Tuning a minibinder against Na(+)-translocating NADH-quinone reductase subunit F

The target is Na(+)-translocating NADH-quinone reductase subunit F from Negativicutes, possibly just one domain of it: MPQLMTKEEIHEFGLQILSRYLEANAYEIEMMHPNMQMFPHIIAKKNGQLVFIIAATDVYPNKGSFADSEKAALLENAAKFDAQAACAYLGIANAAGAKAKDKELCGKAYKNANFLTDFGGLEFIYFKD

The starting design is a minibinder of 67 residues: LPFSPDGRVLIITLNDDELDEEEIEEIAKEIAEEWKEEFKEFIKNGGEIIVLTLSGKYVKIRRFLFS

In silico complex, binder last:
């Protein structure tokens, strides 16, 4: 039986995907931590501007999410460093499931599988007041 | 596609770090053909589709759909 990725492995996989996407889009990765609980997960820089990024990755049919308190804490920390704050929400689906149009298999995040990842771009957050 | 067609980024991740640029392009071409109509619709709605290896090689699917 192939093994499913753990929650921590899914997070690490999502960070790896996101970091490659960021590099392909002219971001320079300054720091990346694999620990889910250590915010920010990524510090990146583009055109001289730092961005503190948290990323949440979940398996089809779900996408990652963050609580409002988590986003508020990120924004406060980013502001201390004159950085922008952004969230990345990723959803991964087993590519074999997508090819076979098998919704159950889409949700099987097996180690070493190929994946389709739905990602909406960085969602920047700002002080509302 | 297994996710919403909201015109966002779809990343197809290949779990093979030894693929060279020609191999990833050929695989991407095959993927583009297999999903041709769905990918065209996704891109027409403003989406972007990337085939990506974990080593960081990538190719945009668009080039195999509209030319």
């Amino acid at each position: 039986m192939p093994q499913l990725m753990t929650k921590e492995e899914i997070h690490e996989f999502g960070l790896q995907i996101l970091s490659r996407y960021l590099e392909a889009n002219a971001y320079e990765i300054e720091m990346m931590h694999p620990n889910m609980q250590m915010f920010p997960h990524i510090i990146a820089k583009k055109n001289g501007q730092l961005v503190f990024i948290i990323a949440a990755t979940d398996v089809y049919p779900n996408k990652g999410s963050f609580a409002d308190s988590e986003k508020a804490a990120l924004l406060e920390n980013a502001a201390k460093f004159d950085a922008q704050a952004a969230c990345a929400y990723l959803g991964i689906a087993n590519a074999a499931g997508a090819k076979a149009k098998d919704k159950e298999l889409c949700g099987k995040a097996y180690k070493n599988a190929n994946f389709l990842t739905d990602f909406g771009g960085l969602e920047f957050i700002y002080f509302k007041d | 596609l297994p996710f919403s067609p909201d015109g966002r980024v779809l990343i197809i991740t290949l779990n093979d770090d030894e693929l060279d640029e020609e191999e990833i392009e050929e695989i991407a071409k095959e993927i583009a053909e297999e999903w041709k109509e769905e990918f065209k619709e996704f891109i027409k709605n403003g989406g972007e589709i990337i085939v990506l290896t974990l080593s960081g090689k990538y190719v945009k699917i668009r080039r195999f759909l509209f030319s």

The site centres on a target strand running from F115 to F119, which pairs with the binder's first strand through backbone hydrogen bonds. On one side lies a target helix bearing F13, Q16, I17, R20 and Y21. On the other lie the target's Y60, A95, A98, K99 and L116, and a target loop from N112 to N114 leads into the strand.

Every structure and outcome here is a model's prediction, untested by experiment. Each design makes one change to the binder and is compared with the incumbent, the best design so far.

What happens with P to E at position 2? The design ranks lower. The proline, in the binder's opening loop, rests against the target's Y60, A93, A98 and L116. With glutamate the complex cannot be modelled reliably, so its contacts are unknown, but a charge plausibly suits this largely nonpolar patch poorly.

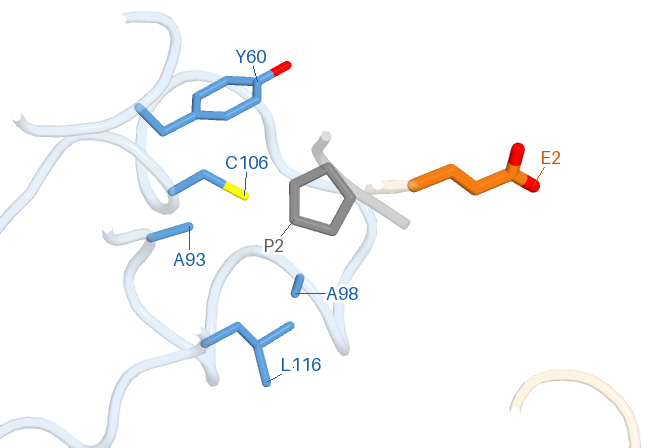
P to E at position 2 near the target's Y60, A98 and L116, with the old side chain gray, the new one orange and target residues blue. Each close-up shows one of several predicted models, with close polar atoms joined by dashes; a bond that most other predictions lack is treated as absent in the text.

How does I to L at position 12 fare? It is expected to reduce affinity. I12 lies in the binder's first strand, against the target's L116, and the leucine version yields no trustworthy placement. Isoleucine branches next to the backbone and favors strands more than leucine does, which may matter here.

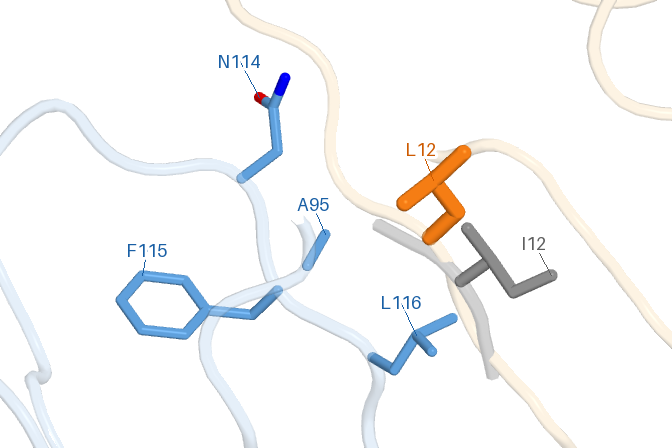
I to L at position 12, with the target's N114, F115 and L116.

What about I to Y at position 31? This design ranks higher and becomes the incumbent. The isoleucine, on the binder's first helix, has no lasting contact with the target, whereas tyrosine meets the target's A95. The extra reach seems to outweigh a cost elsewhere, as the binder's F3 loses touch with the target's Y60, G91 and I92.

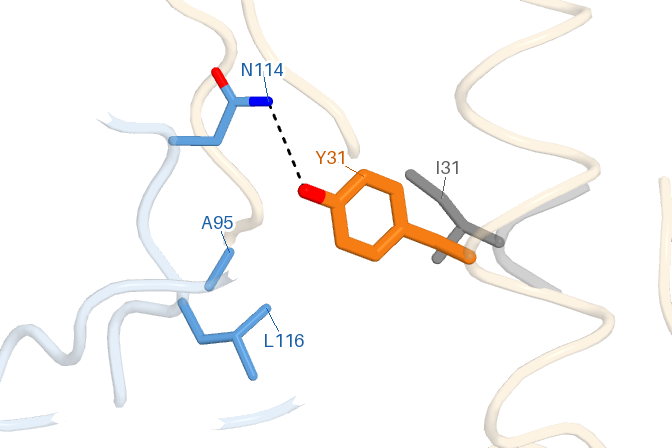
I to Y at position 31, with the target's A95, N114 and L116.

With Y31 in place, what does E to S at position 34 do? Predicted affinity falls. Further along the same helix, glutamate lies against the target's K99, which serine only grazes. The shorter side chain probably leaves the lysine less covered.

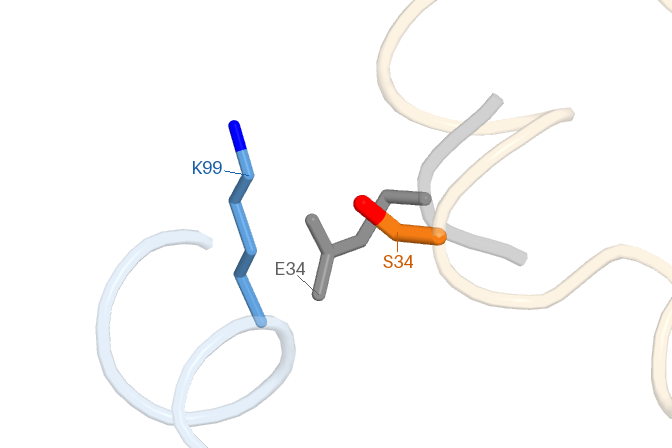
E to S at position 34, beside the target's K99.

What follows from F to A at position 3? The design ranks lower. The phenylalanine, in the opening loop, leans on the target's L116 and D118, while alanine keeps no dependable contact. A methyl group apparently cannot replace the ring's broad surface.

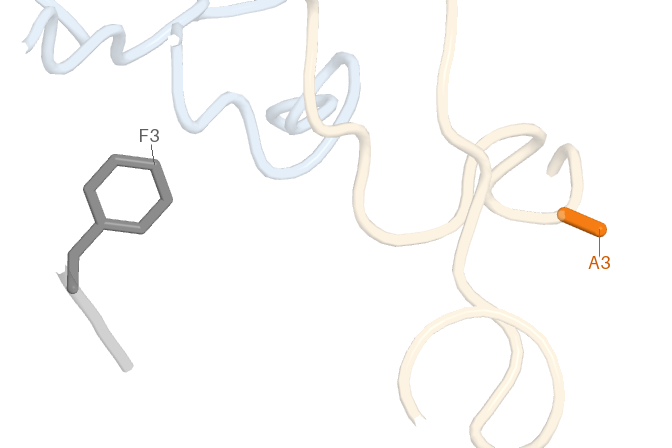
F to A at position 3, with the old binder laid onto the new pose and no target residue close enough to draw.

And E to L at position 34? The ranking is essentially unchanged, and the incumbent stays. Leucine lies against the target's K99 just as glutamate does. Taken with the serine result, this suggests that enough bulk to meet the lysine matters more than a negative charge.

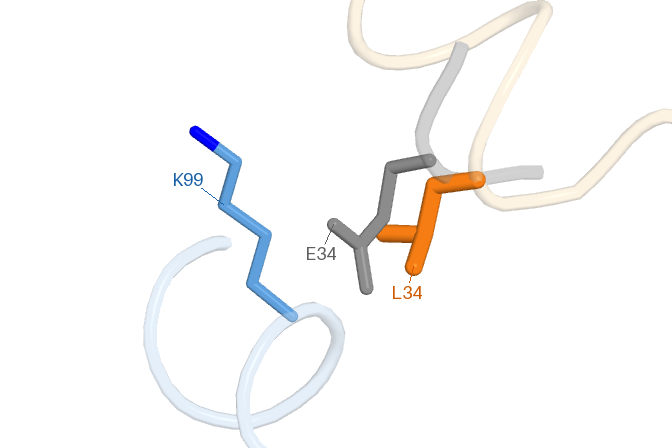
E to L at position 34, beside the target's K99.

Where does P to V at position 2 land? It ranks far lower. In the incumbent, proline nestles against the target's Y60, A98 and C106; with valine, the binder's placement is too uncertain to read. Since both a charged and a nonpolar replacement lose, proline's ring shape or its restraint on the loop is probably what counts.

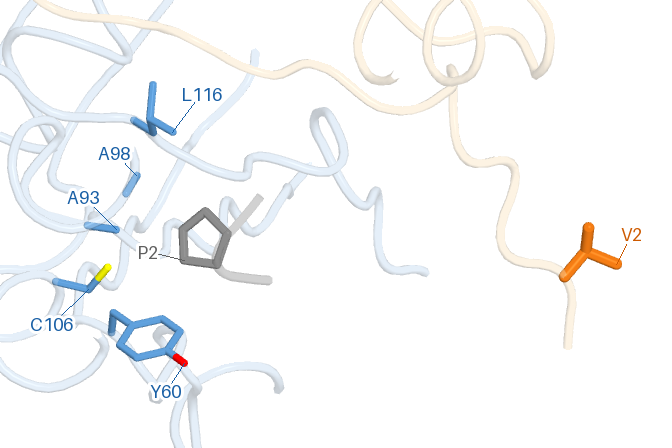
P to V at position 2, with the variant laid onto the earlier design's pose near the target's Y60, A98 and C106.

What comes of N to A at position 15? It is expected to enhance affinity greatly, and this design takes over as the incumbent. In the loop after the binder's first strand, asparagine touches the target's N112 and hydrogen bonds to its backbone. Alanine gives up that bond but touches both N112 and A113, and keeps the bond from its own backbone to the target's N114.

Elsewhere, the binder's I11, Y31 and L54 gain contacts with the target's F119, K99 and I17, respectively. A small nonpolar side chain may let the whole binder settle more snugly.

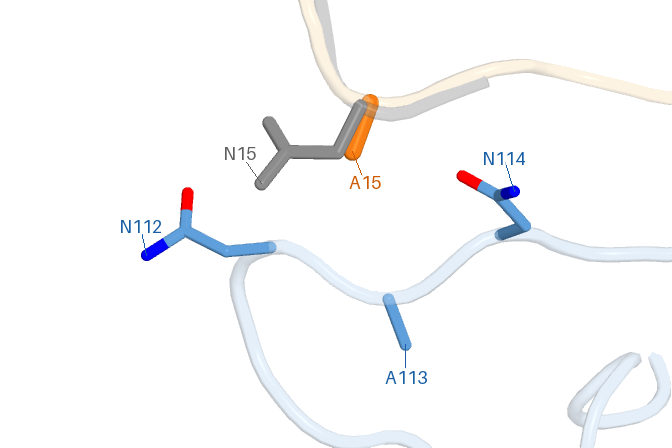
N to A at position 15, with the target's N112, A113 and N114.

Now carrying Y31 and A15, how does the binder take L to I at position 54? The design ranks lower. Leucine, in a binder loop, touches F13, Q16 and I17 on the target helix. Isoleucine keeps the backbone hydrogen bond to the target's R20 but misses I17, and the binder's I11 parts from the target's Y21. Moving the branch toward the backbone seems to spoil the fit.

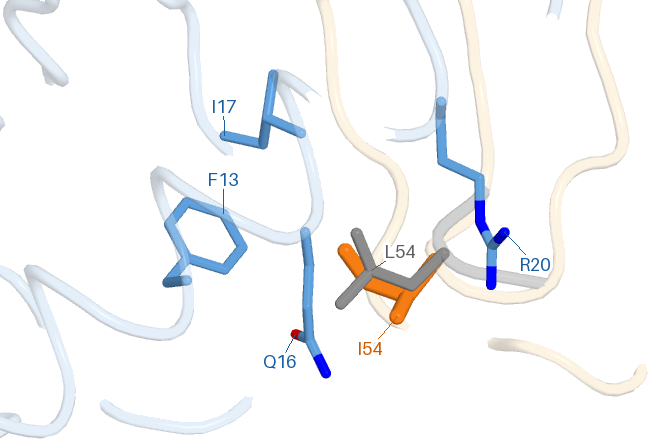
L to I at position 54, with the target's F13, Q16, I17 and R20.

What is the effect of A to P at position 15? A large drop in affinity is predicted. Proline still touches the target's N112 but loses A113 and the backbone hydrogen bond to N114. The contacts that I11, Y31 and L54 gained with alanine vanish, although the binder's I50 picks up the target's Y21. Proline has no backbone NH to donate and restricts the loop's shape, either of which could be responsible.

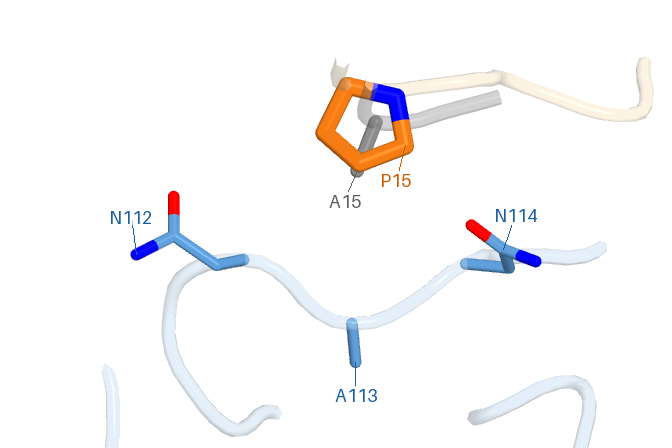
A to P at position 15, with the target's N112, A113 and N114.

How does F to A at position 3 play out in the present incumbent? It ranks far lower. The contacts with the target's L116 and D118 disappear, and the binder shifts: its P2 leaves the target's Y60 and A98, and its R8 trades contact with the target's G120 for a salt bridge to D118. The ring appears to anchor this end of the binder, and the new charge pair does not compensate.

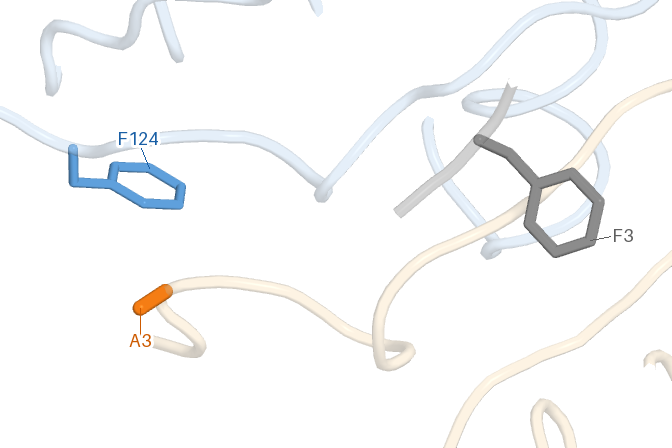
F to A at position 3, with the old binder laid onto the new pose and the target's F124 drawn.

What does I to L at position 12 do in this background? Again the design ranks lower. Isoleucine now only brushes the target's F115 and L116, while leucine presses more fully against L116, and the binder's F3 and I50 also gain contacts. However, the binder's Y31 loses the target's K99, and its D6 comes near the like-charged target D118. Leucine may disturb the strand's seating enough to offset its own closer contact.

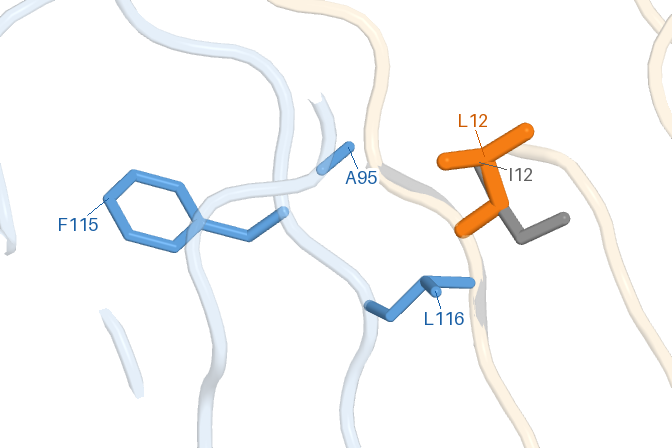
I to L at position 12, with the target's A95, F115 and L116.

Next door, what about I to V at position 11? This is expected to reduce affinity sharply. From the first strand, isoleucine reaches the target's I17, Y21 and F119. Valine retains I17 and the backbone pairing with the target's T117 but loses both aromatic rings. The binder's L54 also loses I17, and D6 approaches the target's D118. Despite a new backbone bond from the binder's R8 to F119, one carbon fewer seems to leave this hydrophobic cluster underfilled.

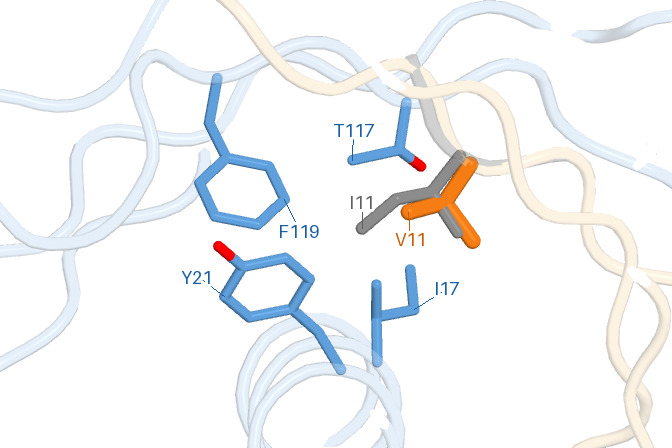
I to V at position 11, with the target's I17, Y21, T117 and F119.

How does Y to Q at position 31 compare? It ranks lower. Tyrosine lies against the target's A95 and K99, whereas glutamine finds no stable partner, and the binder's W35 loses the target's K99 and L116. As neither isoleucine nor glutamine holds a contact here, the broad ring probably both spans the gap and supports the tryptophan.

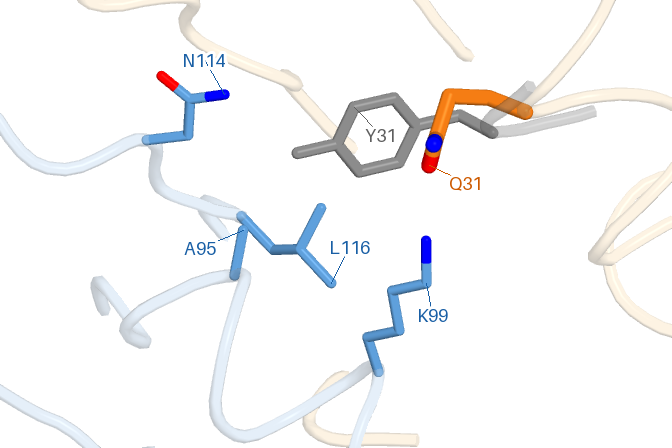
Y to Q at position 31, with the target's A95, K99 and L116.

What results from I to V at position 24? The design ranks about level with the incumbent, which stays. Neither side chain, on the binder's first helix, keeps contact with the target. The binder's I50 gains the target's Y21, to no evident benefit.

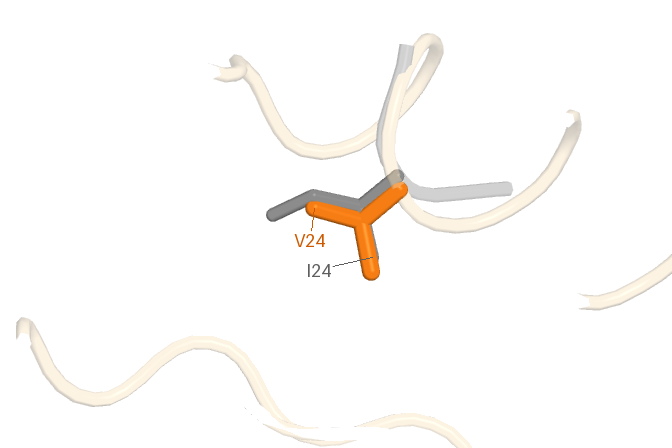
I to V at position 24, with no target residue close enough to draw.

What does A to S at position 15 bring? Predicted affinity declines. Serine keeps the backbone bond to the target's N114 and adds hydrogen bonds to N114 and the backbone of N112. Yet it loses the target's A113, and the binder's I11 loses the target's F119. As with asparagine, the polar bonds may not repay the cost of shedding water and forgoing alanine's close fit.

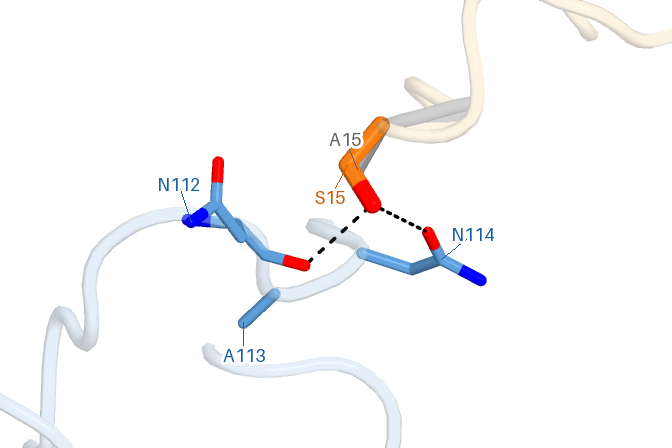
A to S at position 15, with the target's N112, A113 and N114.

How about L to H at position 54? This design ranks far lower. The backbone bond to the target's R20 survives, but histidine loses leucine's contacts with F13, Q16 and I17, and the binder's I11 loses the target's F119. A flat, polar ring appears to fit this mostly hydrophobic spot even less well than isoleucine.

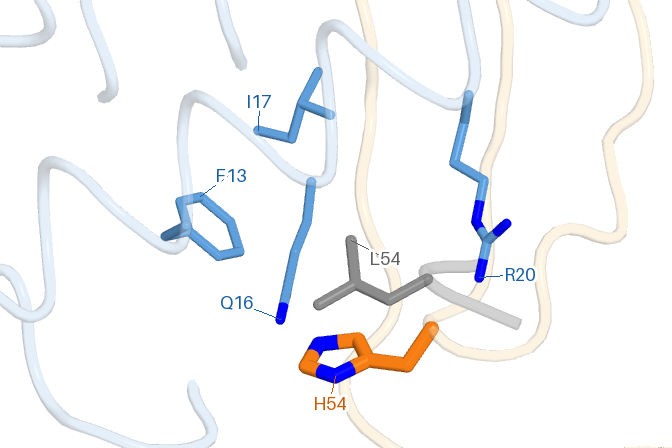
L to H at position 54, with the target's F13, Q16, I17 and R20.

What happens with R to K at position 8? It is expected to enhance affinity, making this design the incumbent. In the binder's first strand, arginine touches the target's G120 and hydrogen bonds to its backbone. Lysine keeps the contact without the bond, while the binder's E48 gains contact with the target's Y21. These contacts do not clearly explain the improvement.

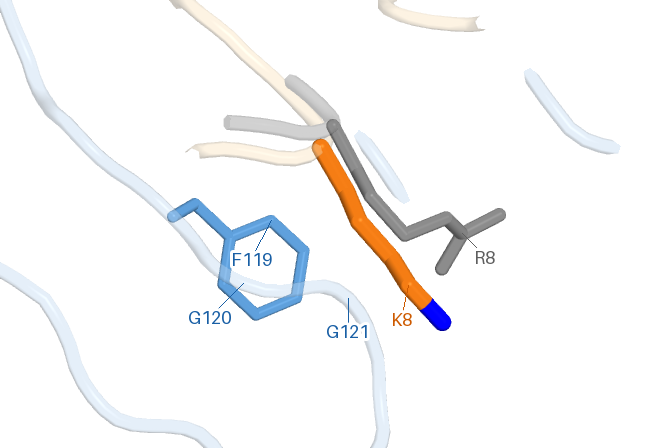
R to K at position 8, with the target's F119, G120 and G121.

The best design overall carries I to Y at position 31, N to A at position 15 and R to K at position 8. It ranks far higher than the start, and its interface is predicted with confidence: LPFSPDGKVLIITLADDELDEEEIEEIAKEYAEEWKEEFKEFIKNGGEIIVLTLSGKYVKIRRFLFS

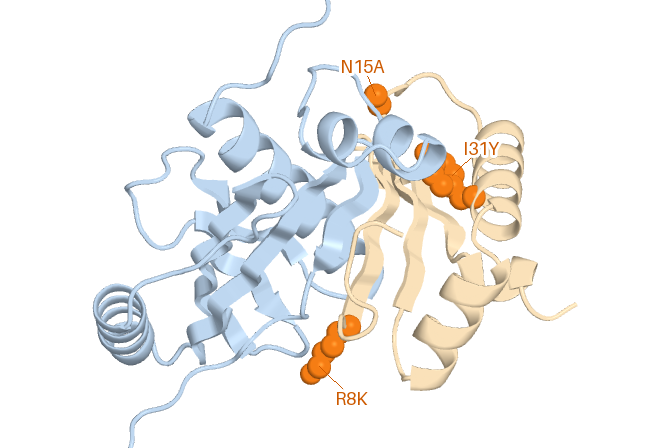
The final complex, with the target pale blue, the binder pale orange and side chains that differ from the start as orange spheres.

The predictions favor a binder that pairs its V9, I11 and T13 with the target's F119, T117 and F115 through the backbone, with close nonpolar packing on either side. Toward the target helix, they favor isoleucine at position 11 to reach I17, Y21 and F119, and leucine at position 54 to cover F13, Q16 and I17. On the other side, they favor proline at position 2, phenylalanine at position 3, and tyrosine at position 31 alongside W35, together covering the surface around the target's A98, K99 and L116.

Position 15 does best with alanine, small and nonpolar, with a backbone free to bond to the target's N114. Isoleucine is preferred to leucine at position 12, and lysine to arginine at position 8. Position 34 accepts glutamate or leucine, and position 24 isoleucine or valine.

The predictions argue against shrinking side chains at positions 3, 11 and 34, replacing P2, Y31 or L54, and putting proline or a polar residue at position 15. On this target, an added hydrogen bond or salt bridge is not expected to make up for lost packing.